The target was 50S ribosomal protein L13 from Cyanidiaceae.

Target sequence: MLINAKDEILGRLASRVVKTLLTQSVTCIEIVQANQIQVTGNKYKNKSYRRHSGRPGGMKIRYFYQIGGKRALEHAIKGMLPKGVKGRQLWRKIRIEA

Starting nanobody (residues numbered sequentially, not by an antibody scheme): QVQLVETGGGLVQAGGSLRLSCVASGGTSNIAITGWFRQAPGKERDFVAGIELLNGNTYYQDSVKGRFTISRDNAKNTVYLQMNSLKPEDTAVYYCKALVVDEARGGVPVSVWGRGTLVTVSS

Predicted complex (target, then binder):
């Protein structure tokens, strides 16, 4: 299955991908143009993503404009998948290209 | 094991046409050529066109819609990119991509890229 992420809304596309994996028998989902995905205006600078700073006790927060659409889409899909073995098996069926 | 070979690149004047071919060879079954990407000098690789294995649905980057056509010949295990009305901004190395499902690795899909073919469009 091939999905073009350009102009798609991040949360809506992520939900559609997870629903497809859970309800349909698909071998693989390929997502292209992932860095051209859209987010609602509040999430562009307000949605944060954690990254360890490399120092003990340090934590750095990254925003959507810093990590880009591909990484944001990966995070969104992973957060919506079932926990455990089922979710990891479904995750292996996804390929995301910028 | 699996190799993709692009052919059909070259030098062409603006407004001209080229047809790229991508042939998969090596390995075993479960190879699906999924589409074409391109990389201009100093730029990141961009999606150009894609084709779904089962339903044949096609997808295009906006800048190439109406000018480029992706197609598949399953008998030859070949995917084509017909490029018409070429513009200088189409100048790039064109890569095809496939997904390969390796049952020995638990059926995990793996991306395979071709070596690329240069397309140069002169004004």
């Amino acid at each position: 299955m091939l999905i073009n992420a350009k102009d798609e809304i991040l949360g809506r596309l992520a939900s559609r991908v997870v629903k497809t994996l859970l309800t349909q028998s698909v071998t693989c989902i390929e997502i292209v143009q992932a860095n051209q995905i859209q987010v609602t205006g509040n999430k562009y600078k307000n949605k944060s993503y954690r990254r360890h700073s490399g120092r003990p006790g340090g934590m750095k927060i990254r925003y959507f404009y810093q990590i880009g659409g591909k990484r944001a889409l990966e995070h969104a899909i992973k957060g919506m998948l079932p926990k455990g073995v089922k979710g990891r098996q479904l995750w292996r069926k996804i390929r995301i290209e910028a | 094991q699996v190799q993709l070979v692009e052919t059909g690149g070259g030098l062409v004047q603006a407004g001209g046409s080229l047809r790229l071919s991508c042939v998969a060879s090596g390995g075993t079954s479960n190879i699906a050529i999924t589409g074409w990407f391109r990389q201009a000098p100093g730029k990141e690789r961009d999606f150009v066109a894609g084709i779904e294995l089962l339903n044949g649905n096609t997808y295009y980057q906006d800048s190439v819609k109406g000018r480029f056509t992706i197609s598949r010949d399953n008998a030859k295990n070949t995917v084509y990119l017909q490029m018409n009305s070429l513009k200088p901004e189409d100048t790039a190395v064109y890569y095809c991509k496939a997904l390969v499902v390796d049952e020995a690795r638990g059926g995990v899909p793996v991306s395979v890229w071709g070596r690329g073919t240069l397309v140069t469009v002169s004004s």

All structures and binding changes described here were computational predictions, not experimental observations.

The first variant put leucine in place of Val100, in the nanobody's CDR3, and it ranked higher than the starting design. Neither side chain kept a consistent contact with the target, but the interface shifted elsewhere. Binder Ile33 met target Leu2, binder Phe37 met target Val32, and binder Asp46 formed a hydrogen bond to target Gln33. Other interactions disappeared, including the salt bridge from binder Asp62 to target Lys6. The contacts offered no direct explanation for the gain. Leu100 became part of the parent sequence, the best design so far, on which each new mutation was made.

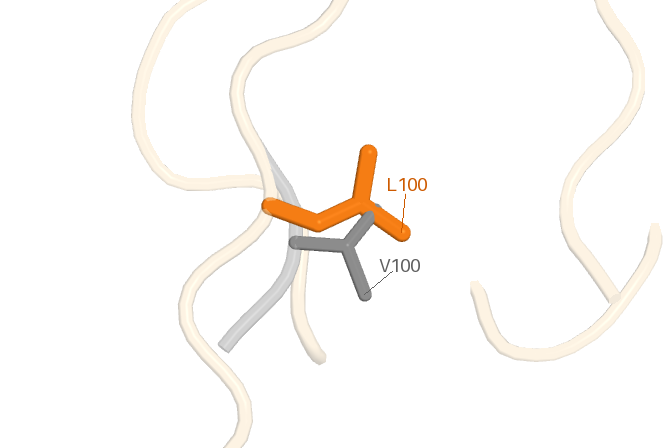
Leucine (orange) in place of Val100 (gray), with no target residue, blue in these close-ups, near enough to be drawn. Here and below, any dashes link polar atoms that lie close in one sampled model; the text goes by what most predictions agree on, which may be fewer bonds.

Glycine in place of Lys97, also in CDR3, was strongly disfavored by the calculation. The lysine had formed salt bridges with target Glu30 and Glu97, and without it the nanobody could not be placed reliably on the target. A positive charge between these acidic side chains probably anchored the complex, although glycine's extra backbone freedom may also have hurt. Lys97 stayed.

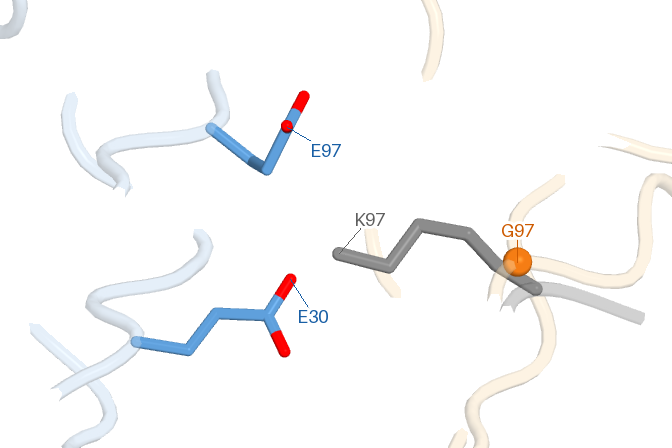
Glycine in place of Lys97, with target Glu30 and Glu97.

With serine in place of Gly50 in CDR2, the variant scored below the parent sequence and was dropped. Both residues only grazed target Leu2, so the added hydroxyl found no new partner. The contacts did not account for the decline.

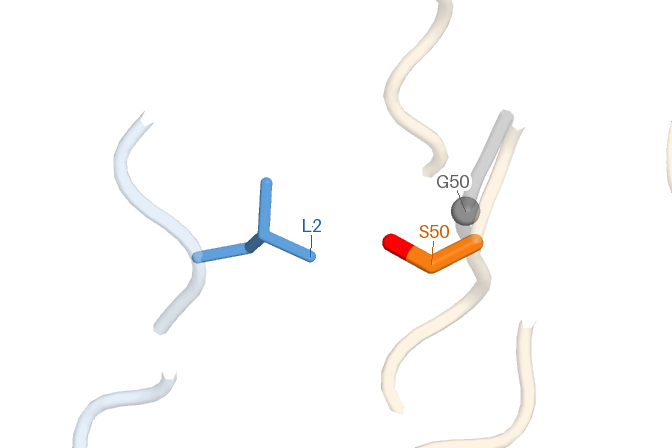
Serine in place of Gly50, beside target Leu2.

Lysine in place of Leu99 in CDR3 ranked much lower. The leucine had rested against target Glu30 and Arg95, whereas the lysine variant gave no trustworthy binding arrangement. Charged residues have nonpolar stretches in their side chains, and leucine may have been using these. A lysine could in principle pair with Glu30, but it would also bring a positive charge toward Arg95 and be costly to shield from water. Leucine was retained.

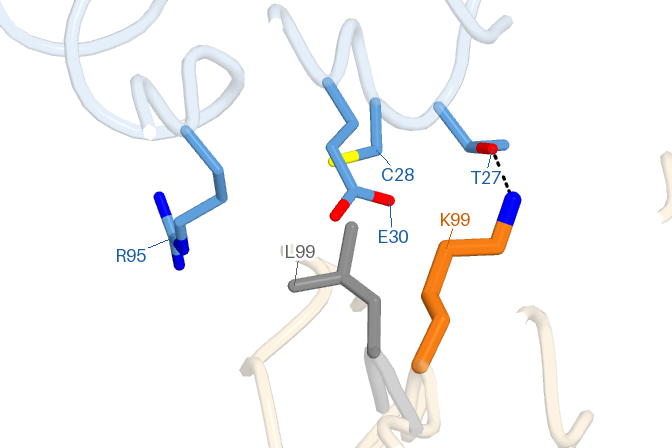
Lysine in place of Leu99, with target Thr27, Cys28, Glu30 and Arg95.

Arginine in place of Ala32, in CDR1, improved the modelled interface. Alanine had hardly reached target Cys28, while the longer arginine lay against it. The salt bridge between binder Asp62 and target Lys6 also returned. Since the arginine formed no salt bridge of its own, its reach seemed more important than its charge. Arg32 joined Leu100 in the parent sequence.

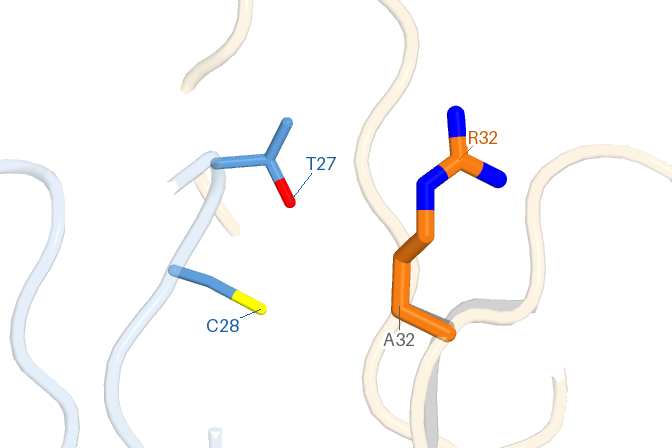
Arginine in place of Ala32, near target Thr27 and Cys28.

Aspartate in place of Gly106 left the ranking essentially unchanged. This CDR3 position had no lasting contact with the target in either form, so the new carboxylate apparently had little to gain or disturb. The mutation was not kept.

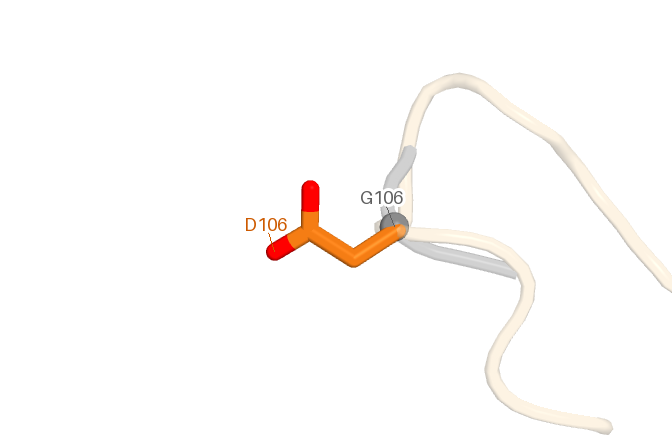
Aspartate in place of Gly106, with no target residue close enough to show.

A variant with valine in place of Glu103, in the same loop, scored about level with the parent sequence. Glutamate had only brushed target Thr27, and valine made no persistent contact. That marginal interaction appeared to contribute little, and the parent sequence stayed as it was.

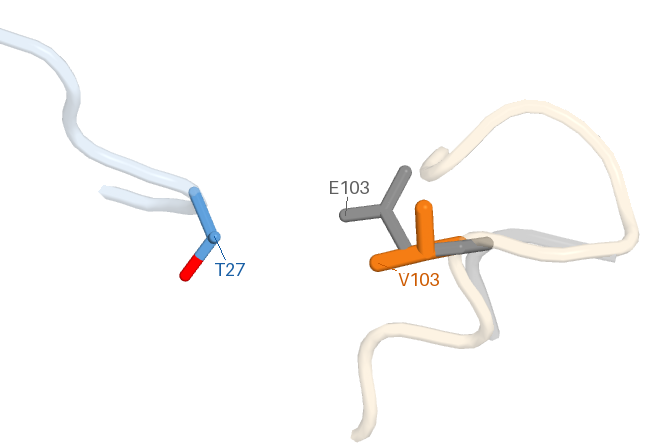
Valine in place of Glu103, with target Thr27.

Tyrosine in place of Leu99 made the modelled interface deteriorate sharply. In the current parent sequence, leucine sat against target Cys28 and Arg95. Tyrosine kept those contacts, added target Glu30 and donated a hydrogen bond to the backbone of target Lys93. The contacts alone therefore did not explain the loss. One possibility was that fitting a large, rigid ring and its hydroxyl here cost more than the new interactions returned. The variant was discarded.

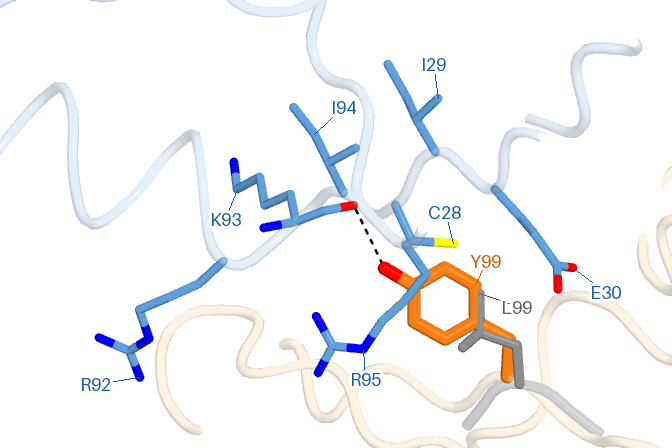
Tyrosine in place of Leu99, among target residues including Cys28, Glu30, Lys93 and Arg95.

Aspartate in place of Glu52, in CDR2, was disfavored by the calculation. The shorter acid preserved the contact with target Met1 and the hydrogen bond to the backbone of target Leu2, and it now leaned on Leu2 as well. Some interactions appeared elsewhere, including a hydrogen bond from binder Thr34 to target Glu30. However, binder Arg32 and Val101 lost target Cys28, and binder Ile33 lost target Leu2. Holding the same hydrogen bond with a shorter side chain may have shifted the nanobody at the expense of these contacts. Glu52 remained.

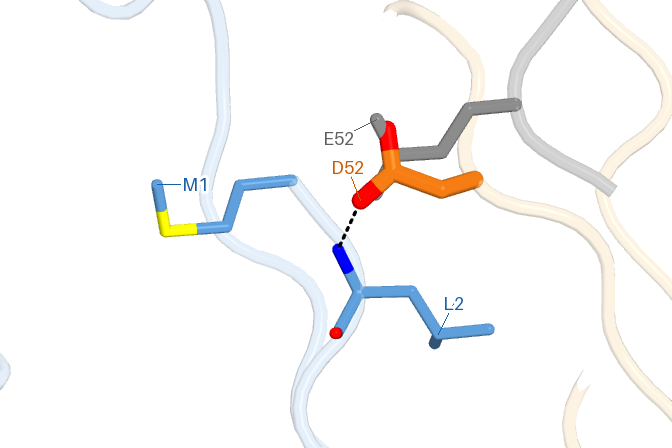
Aspartate in place of Glu52, with target Met1 and Leu2.

Aspartate in place of Leu99 scored below the parent sequence and was set aside. It still touched target Cys28, but gave up target Arg95 and brought a negative charge close to target Glu30. Binder Arg32 and Val101 also came away from Cys28. Repulsion and the loss of nonpolar surface plausibly outweighed a new contact between binder Glu52 and target Leu2.

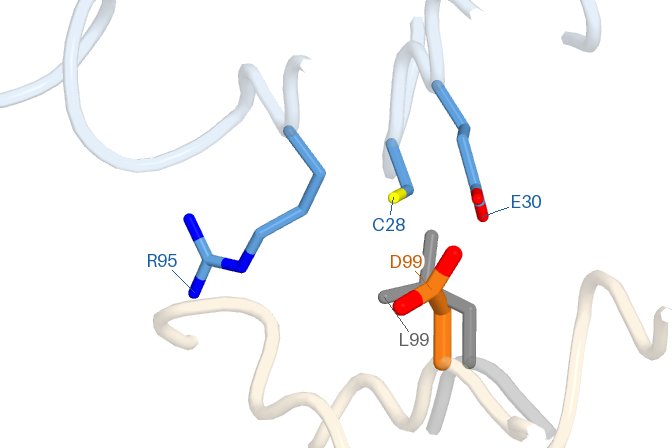
Aspartate in place of Leu99, with target Cys28, Glu30 and Arg95.

With proline in place of Leu99, the design ranked far lower. Where leucine had met target Cys28 and Arg95, there was now no dependable model of the complex to inspect. Proline restricts the backbone and lacks an amide hydrogen, so it may have distorted the base of CDR3 as well as removing leucine's reach. It was not carried forward.

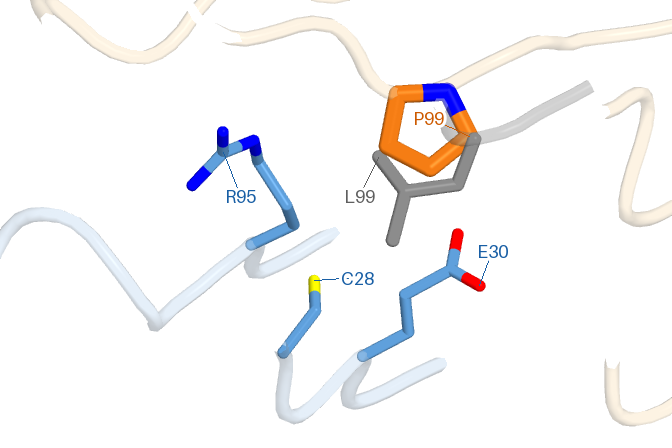
Proline in place of Leu99, alongside target Cys28, Glu30 and Arg95.

Tryptophan in place of Pro109, further along CDR3, was heavily disfavored. Proline had nestled against target Cys28, Lys93 and Arg95, with its backbone hydrogen-bonded to Arg95. Tryptophan kept that bond and the Cys28 contact but lost the packing against Lys93 and Arg95. Binder Arg32, Ile33 and Phe37 also lost their respective contacts with target Cys28, Leu2 and Glu97. New hydrogen bonds from binder Glu52 and Ser111 did not compensate, suggesting that the bulky indole disturbed the wider fit. The parent sequence was unchanged.

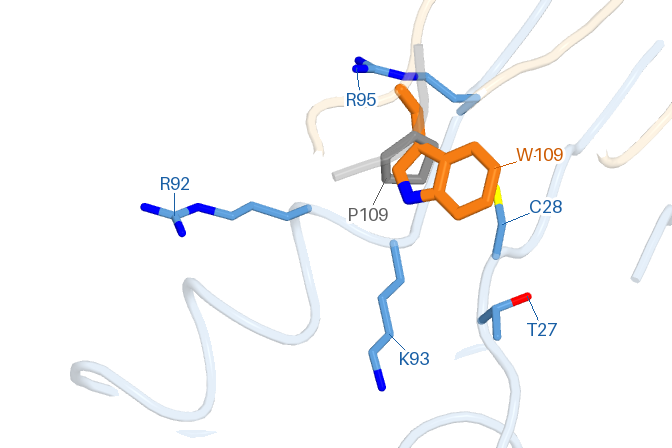
Tryptophan in place of Pro109, with target Thr27, Cys28, Arg92, Lys93 and Arg95.

Alanine in place of Pro109 scored above the parent sequence. It retained the contact with target Lys93 and the backbone hydrogen bond to target Arg95, and added a main-chain hydrogen bond with the backbone of target Arg92. Elsewhere, the backbone of binder Arg105 bonded to target Arg92, and binder Lys97 settled against target Glu30. Unlike proline, alanine has a backbone NH to donate, which, together with its small size, probably let the loop pair more closely with the target. Ala109 was carried forward.

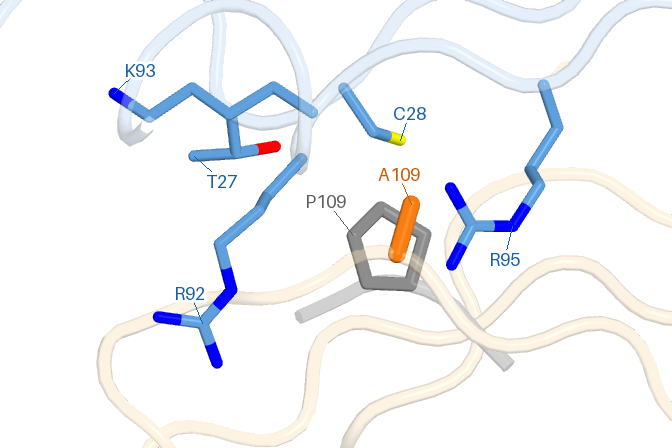
Alanine in place of Pro109, with target Thr27, Cys28, Arg92, Lys93 and Arg95.

Glycine in place of Ala109 ranked lower than this new parent sequence. The backbone hydrogen bonds from this position to target Arg92 and Arg95 survived, but the contact with target Lys93 vanished, as did the bond from binder Arg105 to target Arg92. Alanine's methyl group likely supplied both useful packing and some restraint on the loop, and it was kept.

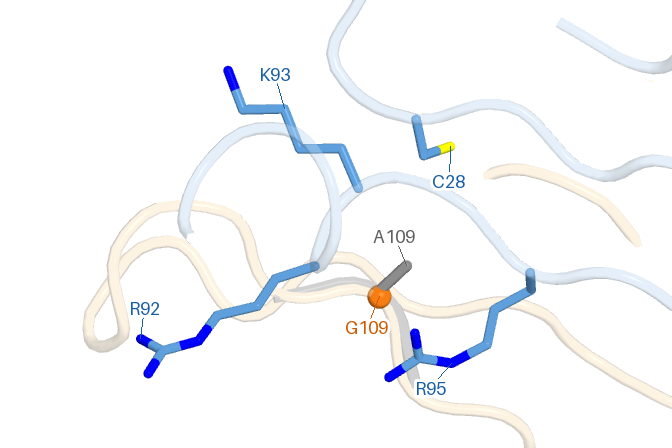
Glycine in place of Ala109, with target Cys28, Arg92, Lys93 and Arg95.

With phenylalanine in place of Ile33 in CDR1, the modelled interface deteriorated. Isoleucine had covered target Met1 and Leu2, while the ring kept Leu2 and traded Met1 for target Glu30. Binder Ala109 gained contact with target Arg95, but not enough to offset the change. The branched aliphatic side chain seemed a better match for the target's nonpolar N-terminal residues, and Ile33 stayed.

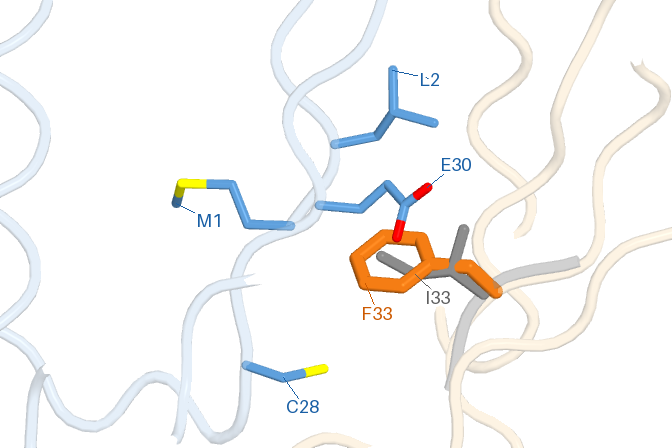
Phenylalanine in place of Ile33, with target Met1, Leu2, Cys28 and Glu30.

Glutamine in place of Leu99 was disfavored by the calculation and was not adopted. It touched the same target residues as leucine: Cys28, Glu30 and Arg95. Binder Thr34 and Glu52 gained interactions, but binder Arg32 lost target Cys28, and binder Ile33 lost target Met1 and Leu2. Taken with the other mutations here, this suggested that both leucine's shape and its nonpolar character mattered.

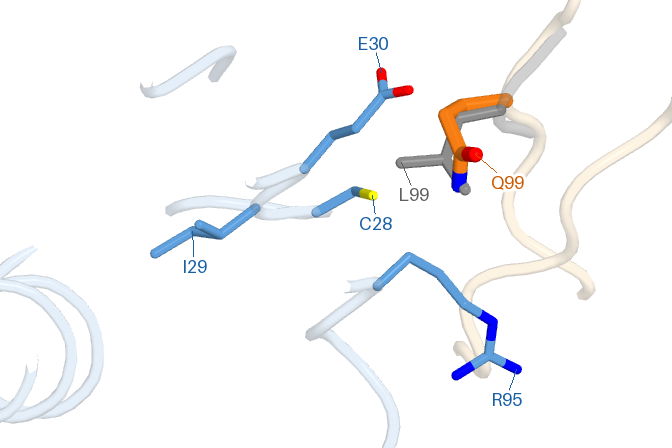
Glutamine in place of Leu99, with target Cys28, Ile29, Glu30 and Arg95.

The best design overall combined arginine in place of Ala32, leucine in place of Val100 and alanine in place of Pro109. It ranked far higher than the starting nanobody, and its interface was predicted with confidence.

Final sequence: QVQLVETGGGLVQAGGSLRLSCVASGGTSNIRITGWFRQAPGKERDFVAGIELLNGNTYYQDSVKGRFTISRDNAKNTVYLQMNSLKPEDTAVYYCKALLVDEARGGVAVSVWGRGTLVTVSS

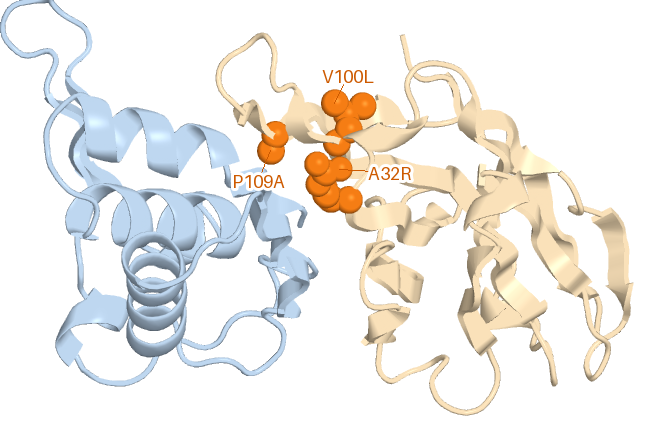
The whole final complex, with the target in pale blue, the nanobody in pale orange and the mutated side chains Arg32, Leu100 and Ala109 as orange spheres.

Against this target, the predictions favored a binder anchored through CDR3. That meant a positive lysine at 97 to pair with target Glu30 and Glu97, and a nonpolar leucine at 99 against target Cys28, Glu30 and Arg95. At 109, alanine did best, offering a small side chain for target Lys93 and a backbone able to bond with target Arg92 and Arg95. Leucine was also preferred to valine at 100, for no evident reason.

In the other loops, the calculation favored a long side chain at 32 to reach target Cys28, isoleucine at 33 over target Met1 and Leu2, and glutamate rather than aspartate at 52 for the target's Leu2 backbone. The binder's framework contributed too, although it was never mutated: Phe37, Phe47 and Tyr59 lay over the region around target Leu2 and Val32, and binder Asp62 paired with target Lys6.

The predictions argued against removing the binder's Lys97, putting a charged, polar, aromatic or proline residue at 99, using tryptophan or glycine at 109, or introducing phenylalanine at 33 or serine at 50. The mutations tried at 103 and 106 made little difference. Extra contacts were no guarantee of a better rank, especially when they came at the cost of existing packing around target Leu2 and Cys28.